Client: The target is an antitoxin Xre/MbcA/ParS-like toxin-binding domain-containing protein from Pseudomonadota: MEMLERYYSGEKDWNDFALSFSEFKDLDQVVELAGLLNGNIDVATVIWGKVGSVGAKDWIYKKVNALDKVRPIDCTEDKNLLNRLRVALMRMPC

The starting nanobody, numbered sequentially, is: EVQLVESGGRLVRTGGSLRLSCAASGFTVSTANMGWFRQAPGKEREVVAAIFGSKGYTWHADFVKGRFTISRDNAKNTVYLQMNSLKPEDTAVYYCAATVNPYARSLKFGGYWGQGTQVTVSS

The predicted pose of the binder on its target:
Amino acid sequence: MEMLERYYSGEKDWNDFALSFSEFKDLDQVVELAGLLNGNIDVATVIWGKVGSVGAKDWIYKKVNALDKVRPIDCTEDKNLLNRLRVALMRMPC
Amino acid sequence: EVQLVESGGRLVRTGGSLRLSCAASGFTVSTANMGWFRQAPGKEREVVAAIFGSKGYTWHADFVKGRFTISRDNAKNTVYLQMNSLKPEDTAVYYCAATVNPYARSLKFGGYWGQGTQVTVSS
């Protein structure tokens, strides 16, 4: 079984994807998520857009099956796990 | 070339105050995402505070809220961490980080780091 981070297609593809969520970067709740996520404001905007305002903060503390039961907040501590989270977010249904 | 140089770390007593500086060169701080991280002996590096983009939105970790304040001076191209009500558990090497690449927004893995400045808080 291949881990999701192996499908990470590079920084440009991630940044292009995340840019469509950049309108959320100025929300207080998104700034709070970014801080909790080790300053990853792009990841915070995408989580906000995909998960939504009601669930986003709780979701980052949940063990997520697509992440091999790793919590999104813990993914920001390791480069491979960060790429896993990014791929999972890119594949998540809107 | 991008460089970040931290300064201001020293020994202070519990309850004291200290201001850390991070002088930047090779980019302008006014549009960057920047942050302060700290690493205590035997611990992993943890984010303390961040300032984001041209609007300068700030975030502070709960364990420093009300005590530490991140700010920047665009004219001096410098970011600060004002540290008040210092406690022994604030003892750590403090690192400044920045991301200046429009395609890379991770402070921890896609950015630049200073060499760190030691803060020691004595009883």
């Amino acid at each position: 079984m291949e881990m999701l981070e192996r499908y990470y297609s590079g920084e440009k593809d991630w940044n292009d994807f995340a840019l469509s969520f950049s309108e959320f970067k100025d929300l207080d709740q998104v700034v709070e998520l970014a801080g909790l996520l080790n300053g990853n404001i792009d990841v915070a905007t995408v989580i906000w857009g995909k998960v939504g305002s009601v669930g986003a903060k709780d979701w980052i503390y949940k063990k997520v099956n697509a992440l091999d039961k790793v919590r999104p907040i813990d993914c920001t501590e390791d480069k491979n796990l960060l790429n896993r989270l990014r791929v999972a977010l890119m594949r998540m249904p809107c | 070339e991008v460089q970040l140089v931290e300064s201001g770390g020293r020994l202070v007593r519990t309850g004291g105050s200290l201001r850390l500086s991070c002088a930047a060169s090779g980019f302008t701080v006014s549009t960057a995402n920047m942050g302060w991280f700290r690493q205590a002996p035997g611990k992993e590096r943890e984010v303390v505070a961040a300032i984001f983009g041209s609007k300068g939105y700030t975030w502070h970790a709960d364990f420093v809220k009300g005590r530490f304040t991140i700010s920047r001076d665009n004219a001096k191209n410098t970011v600060y961490l004002q540290m008040n009500s210092l406690k022994p558990e604030d003892t750590a090497v403090y690192y400044c980080a920045a991301t200046v690449n429009p395609y890379a927004r991770s402070l921890k893995f896609g950015g630049y780091w200073g060499q760190g400045t030691q803060v020691t808080v004595s009883s």

Consultant: Every structure and outcome here is predicted by a model rather than measured in an experiment.

Client: The first candidate is K55R, in the binder's CDR2, where K55 forms a salt bridge with target D26.

Consultant: Predicted binding is about the same, so the start remains the working design. Arginine keeps the positive charge, which may explain the tie, though its placement is uncertain.

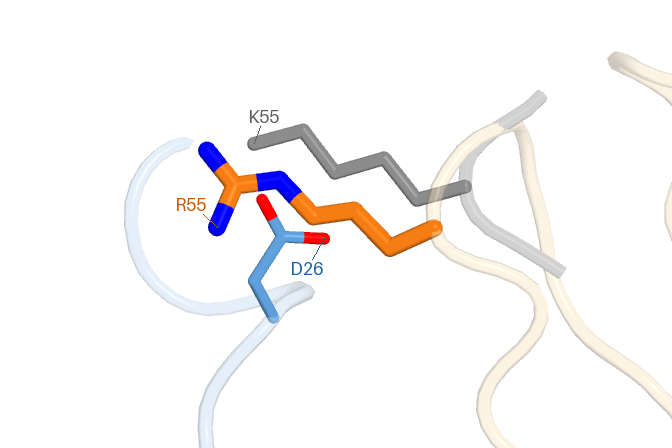
K55R beside target D26, with the old side chain gray, the new one orange and target residues blue. Dashes in these pictures mark polar contacts in a single prediction; a bond that most other predictions lack is treated as absent in the text.

Client: What about Y103L? This CDR3 tyrosine has no consistent contact with the target.

Consultant: That is predicted to impair binding. There is no reliable model of the complex, and the contacts don't explain the loss.

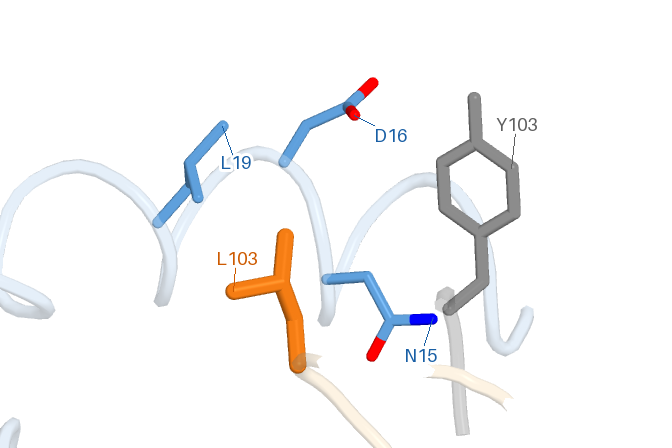
Y103L overlaid on the earlier pose, with target N15, D16 and L19.

Client: G110, also in CDR3, likewise lacks a regular partner. How does G110A fare?

Consultant: It is expected to be a weaker binder, and its pose is unresolved. Perhaps the loop needs glycine's backbone freedom.

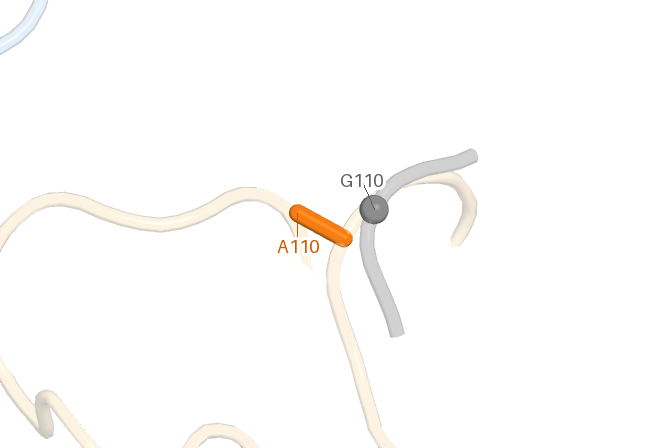
G110A, with no target residue close enough to draw.

Client: In CDR2, W59 lies against target V31, E32, G35 and L36 and hydrogen-bonds to E32. What does W59Q do?

Consultant: It is predicted to impair binding. The new contacts are uncertain, but glutamine, although able to hydrogen-bond, probably cannot cover this helix as the broad indole ring does.

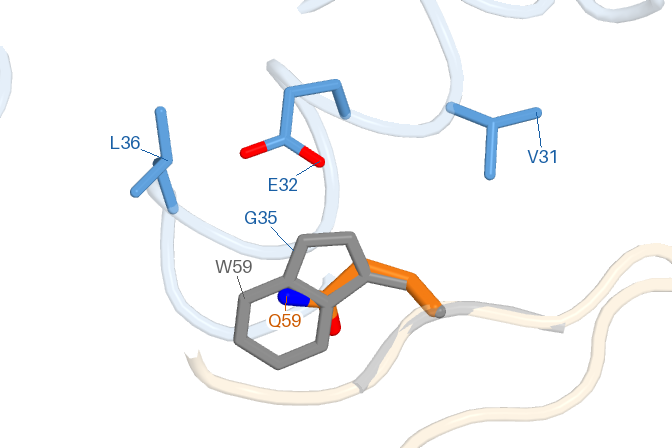
W59Q overlaid on the earlier pose, with target V31, E32, G35 and L36.

Client: And W59L with S106K? Alongside that tryptophan, this replaces a CDR3 serine that hydrogen-bonds to target N40.

Consultant: This candidate is expected to be a weaker binder, with no dependable pose. Leucine may cover too little of the helix, or lysine may crowd the target loop; the two effects can't be separated.

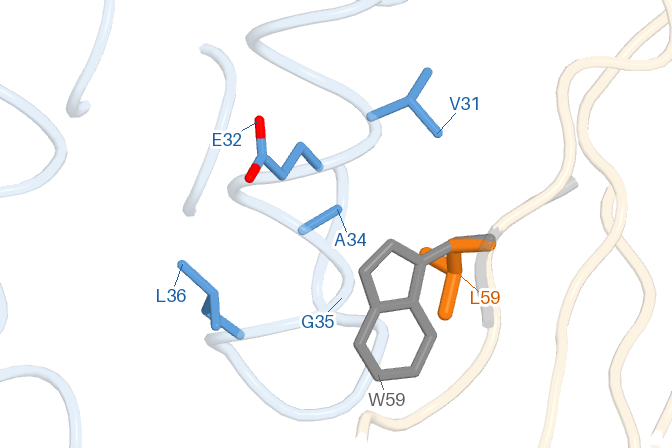
W59L with target V31, E32, A34, G35 and L36.

Client: R105 in CDR3 only grazes target G39 and D42. What happens with R105G?

Consultant: It is predicted to improve binding greatly and becomes the working design. The glycine backbone hydrogen-bonds to target D42. Shedding a long, little-used side chain probably lets the loop settle against the target.

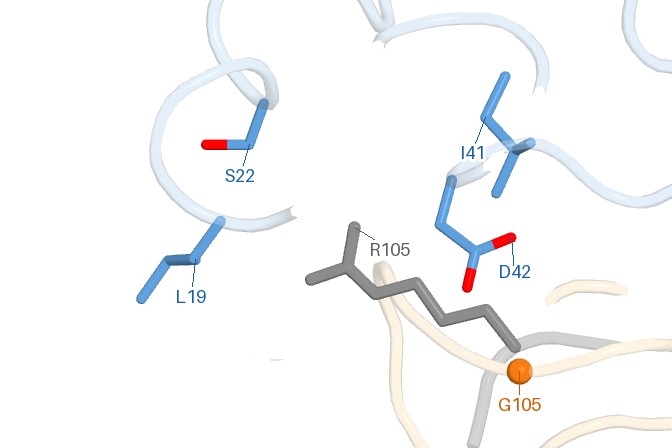
R105G with target L19, S22, I41 and D42.

Client: What if N33L and L107F are added? N33 in CDR1 brushes target I41, while L107 in CDR3 rests on target G39.

Consultant: The result is expected to be a much weaker binder, and it can't be placed reliably. Phenylalanine may fit poorly against the target loop, or leucine may disturb CDR1.

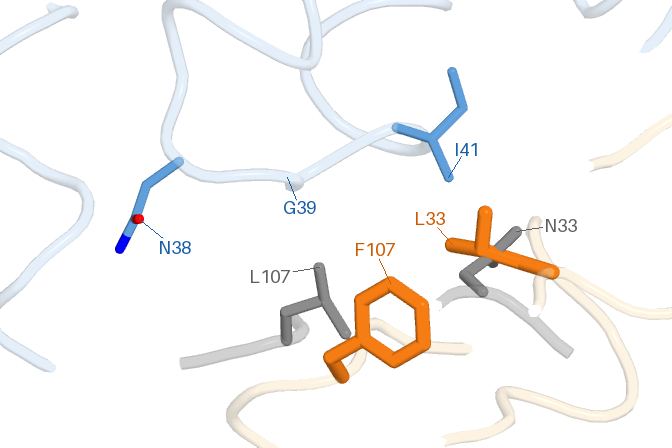
L107F and N33L with target N38, G39 and I41.

Client: How about Y103R? In the working design, Y103 now contacts target A18, L19, S22, K25, D42 and T45, hydrogen-bonding to T45 and the A18 backbone.

Consultant: That change is predicted to impair binding severely. No clear pose emerges, but flexible, charged arginine seems a poor substitute for a ring that fits between helices and anchors its hydroxyl there.

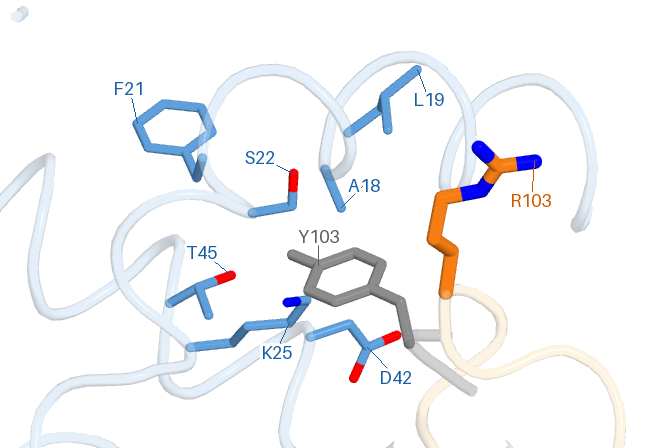
Y103R with target A18, L19, S22, K25, D42 and T45.

Client: Consider F52W with K55Y, both in CDR2. F52 sits against target V31, A34, G39 and I41, and K55 pairs with target D26.

Consultant: Together they are expected to give a far weaker binder. Tryptophan keeps the same partners, while tyrosine touches D26 without a salt bridge. Binder W59 also loses target L36, and binder Y103 loses target K25. Either the missing charge or the added bulk could be responsible.

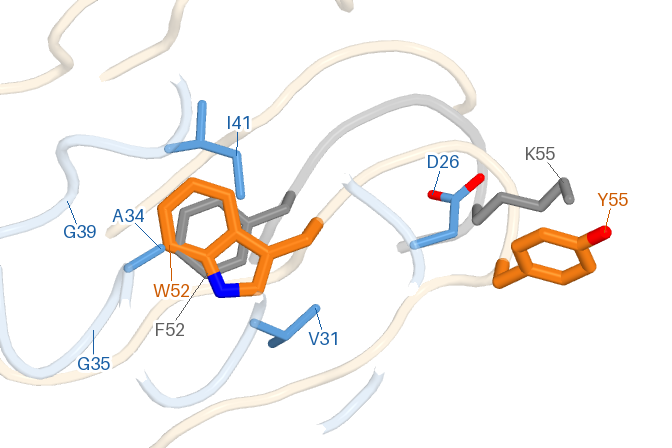
F52W and K55Y with target D26, V31, A34, G39 and I41.

Client: A104 in CDR3 leans on target N15. What does A104K do?

Consultant: It is predicted to impair binding sharply, leaving the pose uncertain. A long, charged side chain may not fit so near the target helix.

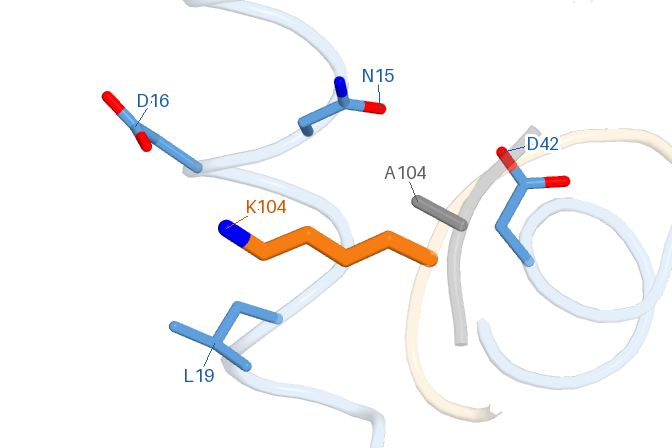
A104K with target N15, D16, L19 and D42.

Client: And T58Y with S106G? T58 in CDR2 skims target V31, and S106 hydrogen-bonds to target N40.

Consultant: This is expected to be a stronger binder, so both changes join the working design. Y58 still only skims V31, while G106 bonds to N40 through its backbone. Binder L107 gains a backbone hydrogen bond with target N38, which binder V47 no longer touches. Binder Y103 trades target S22 and K25 for N15, and binder D62 approaches the like-charged target E32. Glycine may help the two backbones meet, but neither change is isolated.

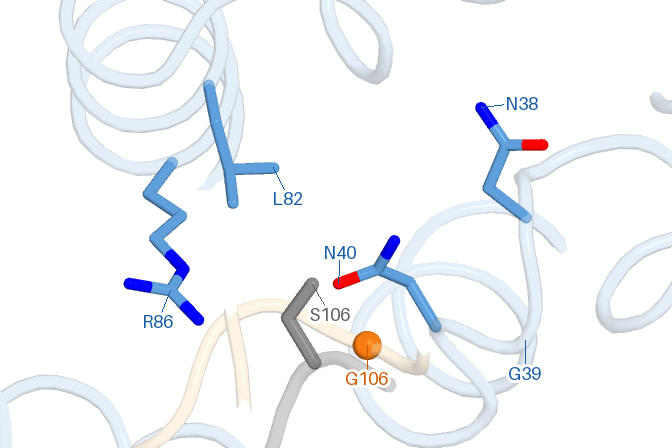
S106G with target N38, G39, N40, L82 and R86.

Client: What about K55N with F109G? K55 has its salt bridge to target D26, and F109 in CDR3 lies across target E77, D78 and K79.

Consultant: The pair is predicted to impair binding heavily, and no trustworthy pose results. Losing the charge pair, the aromatic surface or both is the likely cause.

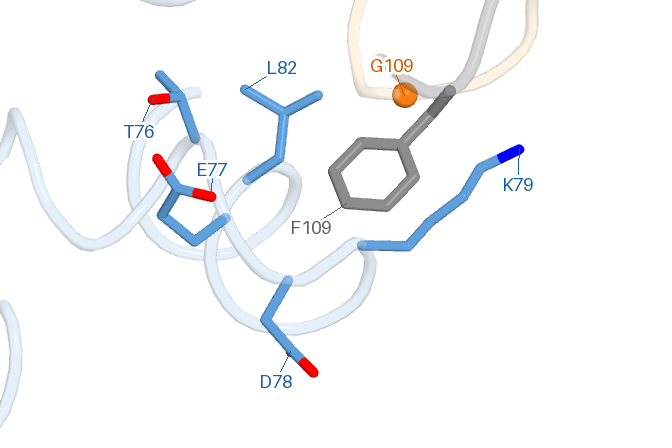
F109G overlaid on the earlier pose, with target T76, E77, D78, K79 and L82.

Client: Binder A104 now makes only glancing contact with target E11 and R86. How does A104T fare?

Consultant: It is expected to be a much stronger binder and takes over as the working design. T104 rests on target N15. Binder Y103 leaves N15 and regains target A18 and S22, including the hydrogen bond to A18's backbone, although binder F52 loses target I41. Threonine seems large enough to steady the loop, yet compact enough to fit where lysine may not.

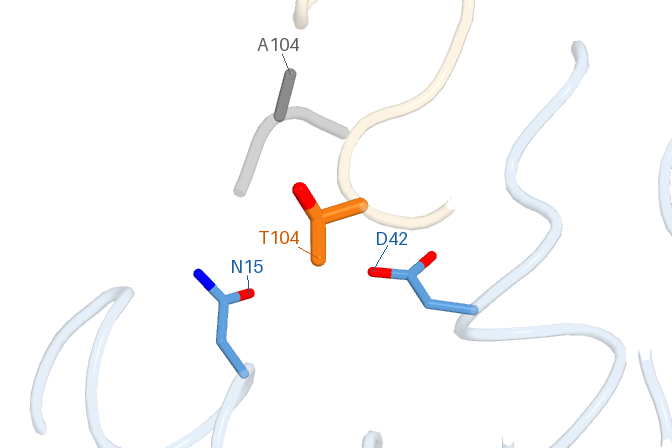
A104T with target N15 and D42, the old binder overlaid on the new pose.

Client: In CDR2, Y57 touches target D26 and V31 and hydrogen-bonds to D26. What about Y57P?

Consultant: A far weaker binder is expected. Proline touches both residues but loses the hydrogen bond. Binder F52 regains target I41, binder W59 swaps target L36 for V31, and binder Y103 loses target A18. The missing hydroxyl and a constrained backbone may both contribute.

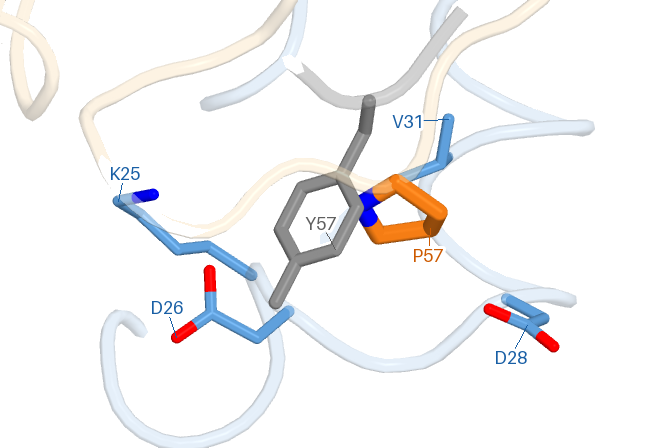
Y57P with target K25, D26, D28 and V31.

Client: And L107I? The leucine rests on target G39 and shares a backbone hydrogen bond with target N38.

Consultant: Conservative as it looks, it is predicted to impair binding greatly. Isoleucine keeps the G39 contact but loses the N38 bond. Binder Y57 and Y103 lose hydrogen bonds to target D26 and D42 respectively, although binder G105 bonds to D42 and binder F52 reaches target I41. Branching next to the backbone may distort the loop.

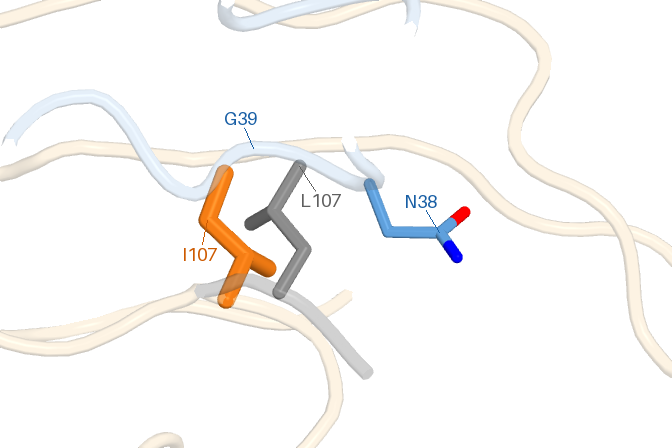
L107I with target N38 and G39.

Client: What does W59N do? Here W59 hydrogen-bonds to target E32 and covers E32, G35 and L36.

Consultant: This candidate is expected to be a much weaker binder. Its contacts are unresolved, but asparagine, like glutamine and leucine, probably offers too little surface for that helix.

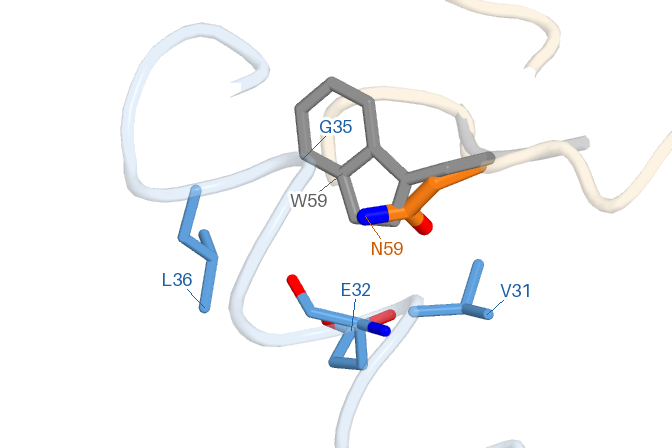
W59N overlaid on the earlier pose, with target V31, E32, G35 and L36.

Client: Which candidate ranks highest overall?

Consultant: The one carrying R105G, T58Y, S106G and A104T, which has a confidently modelled interface and is expected to be a far stronger binder than the start: EVQLVESGGRLVRTGGSLRLSCAASGFTVSTANMGWFRQAPGKEREVVAAIFGSKGYYWHADFVKGRFTISRDNAKNTVYLQMNSLKPEDTAVYYCAATVNPYTGGLKFGGYWGQGTQVTVSS

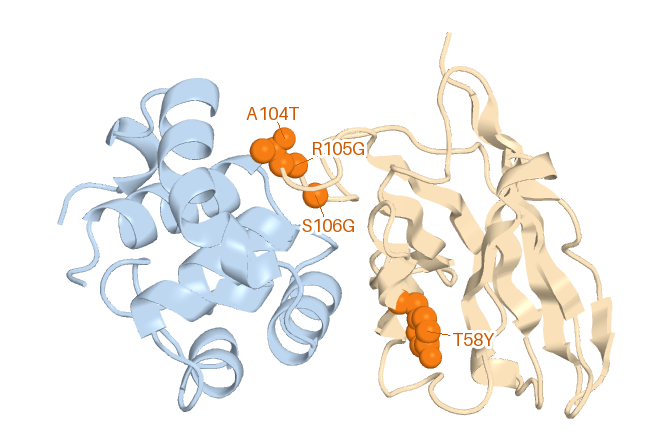
The whole final complex, with the target pale blue, the binder pale orange and side chains that differ from the start as orange spheres.

Client: So what does this target want from a binder?

Consultant: The predictions favor aromatic side chains against its helices. In the binder's CDR2, that means W59 over target E32, G35 and L36, F52 and Y57 around target V31, and a positive charge at 55 facing target D26. In CDR3, they favor Y103 hydrogen-bonded between target A18 and T45, a compact threonine at 104, and glycine at 105 and possibly 106, apparently letting the backbone approach target N38, N40 and D42. Binder L107 covers target G39, while binder K108 and F109 meet target E77 through charge and packing respectively.

They disfavor shrinking W59, replacing Y103 with leucine or arginine, long charged side chains at 104 or 105, proline at 57, isoleucine at 107 and alanine at 110. The case for F52, F109 and the charge at 55 is less certain because it comes from paired changes, and the case for K108 rests on modelled contacts alone.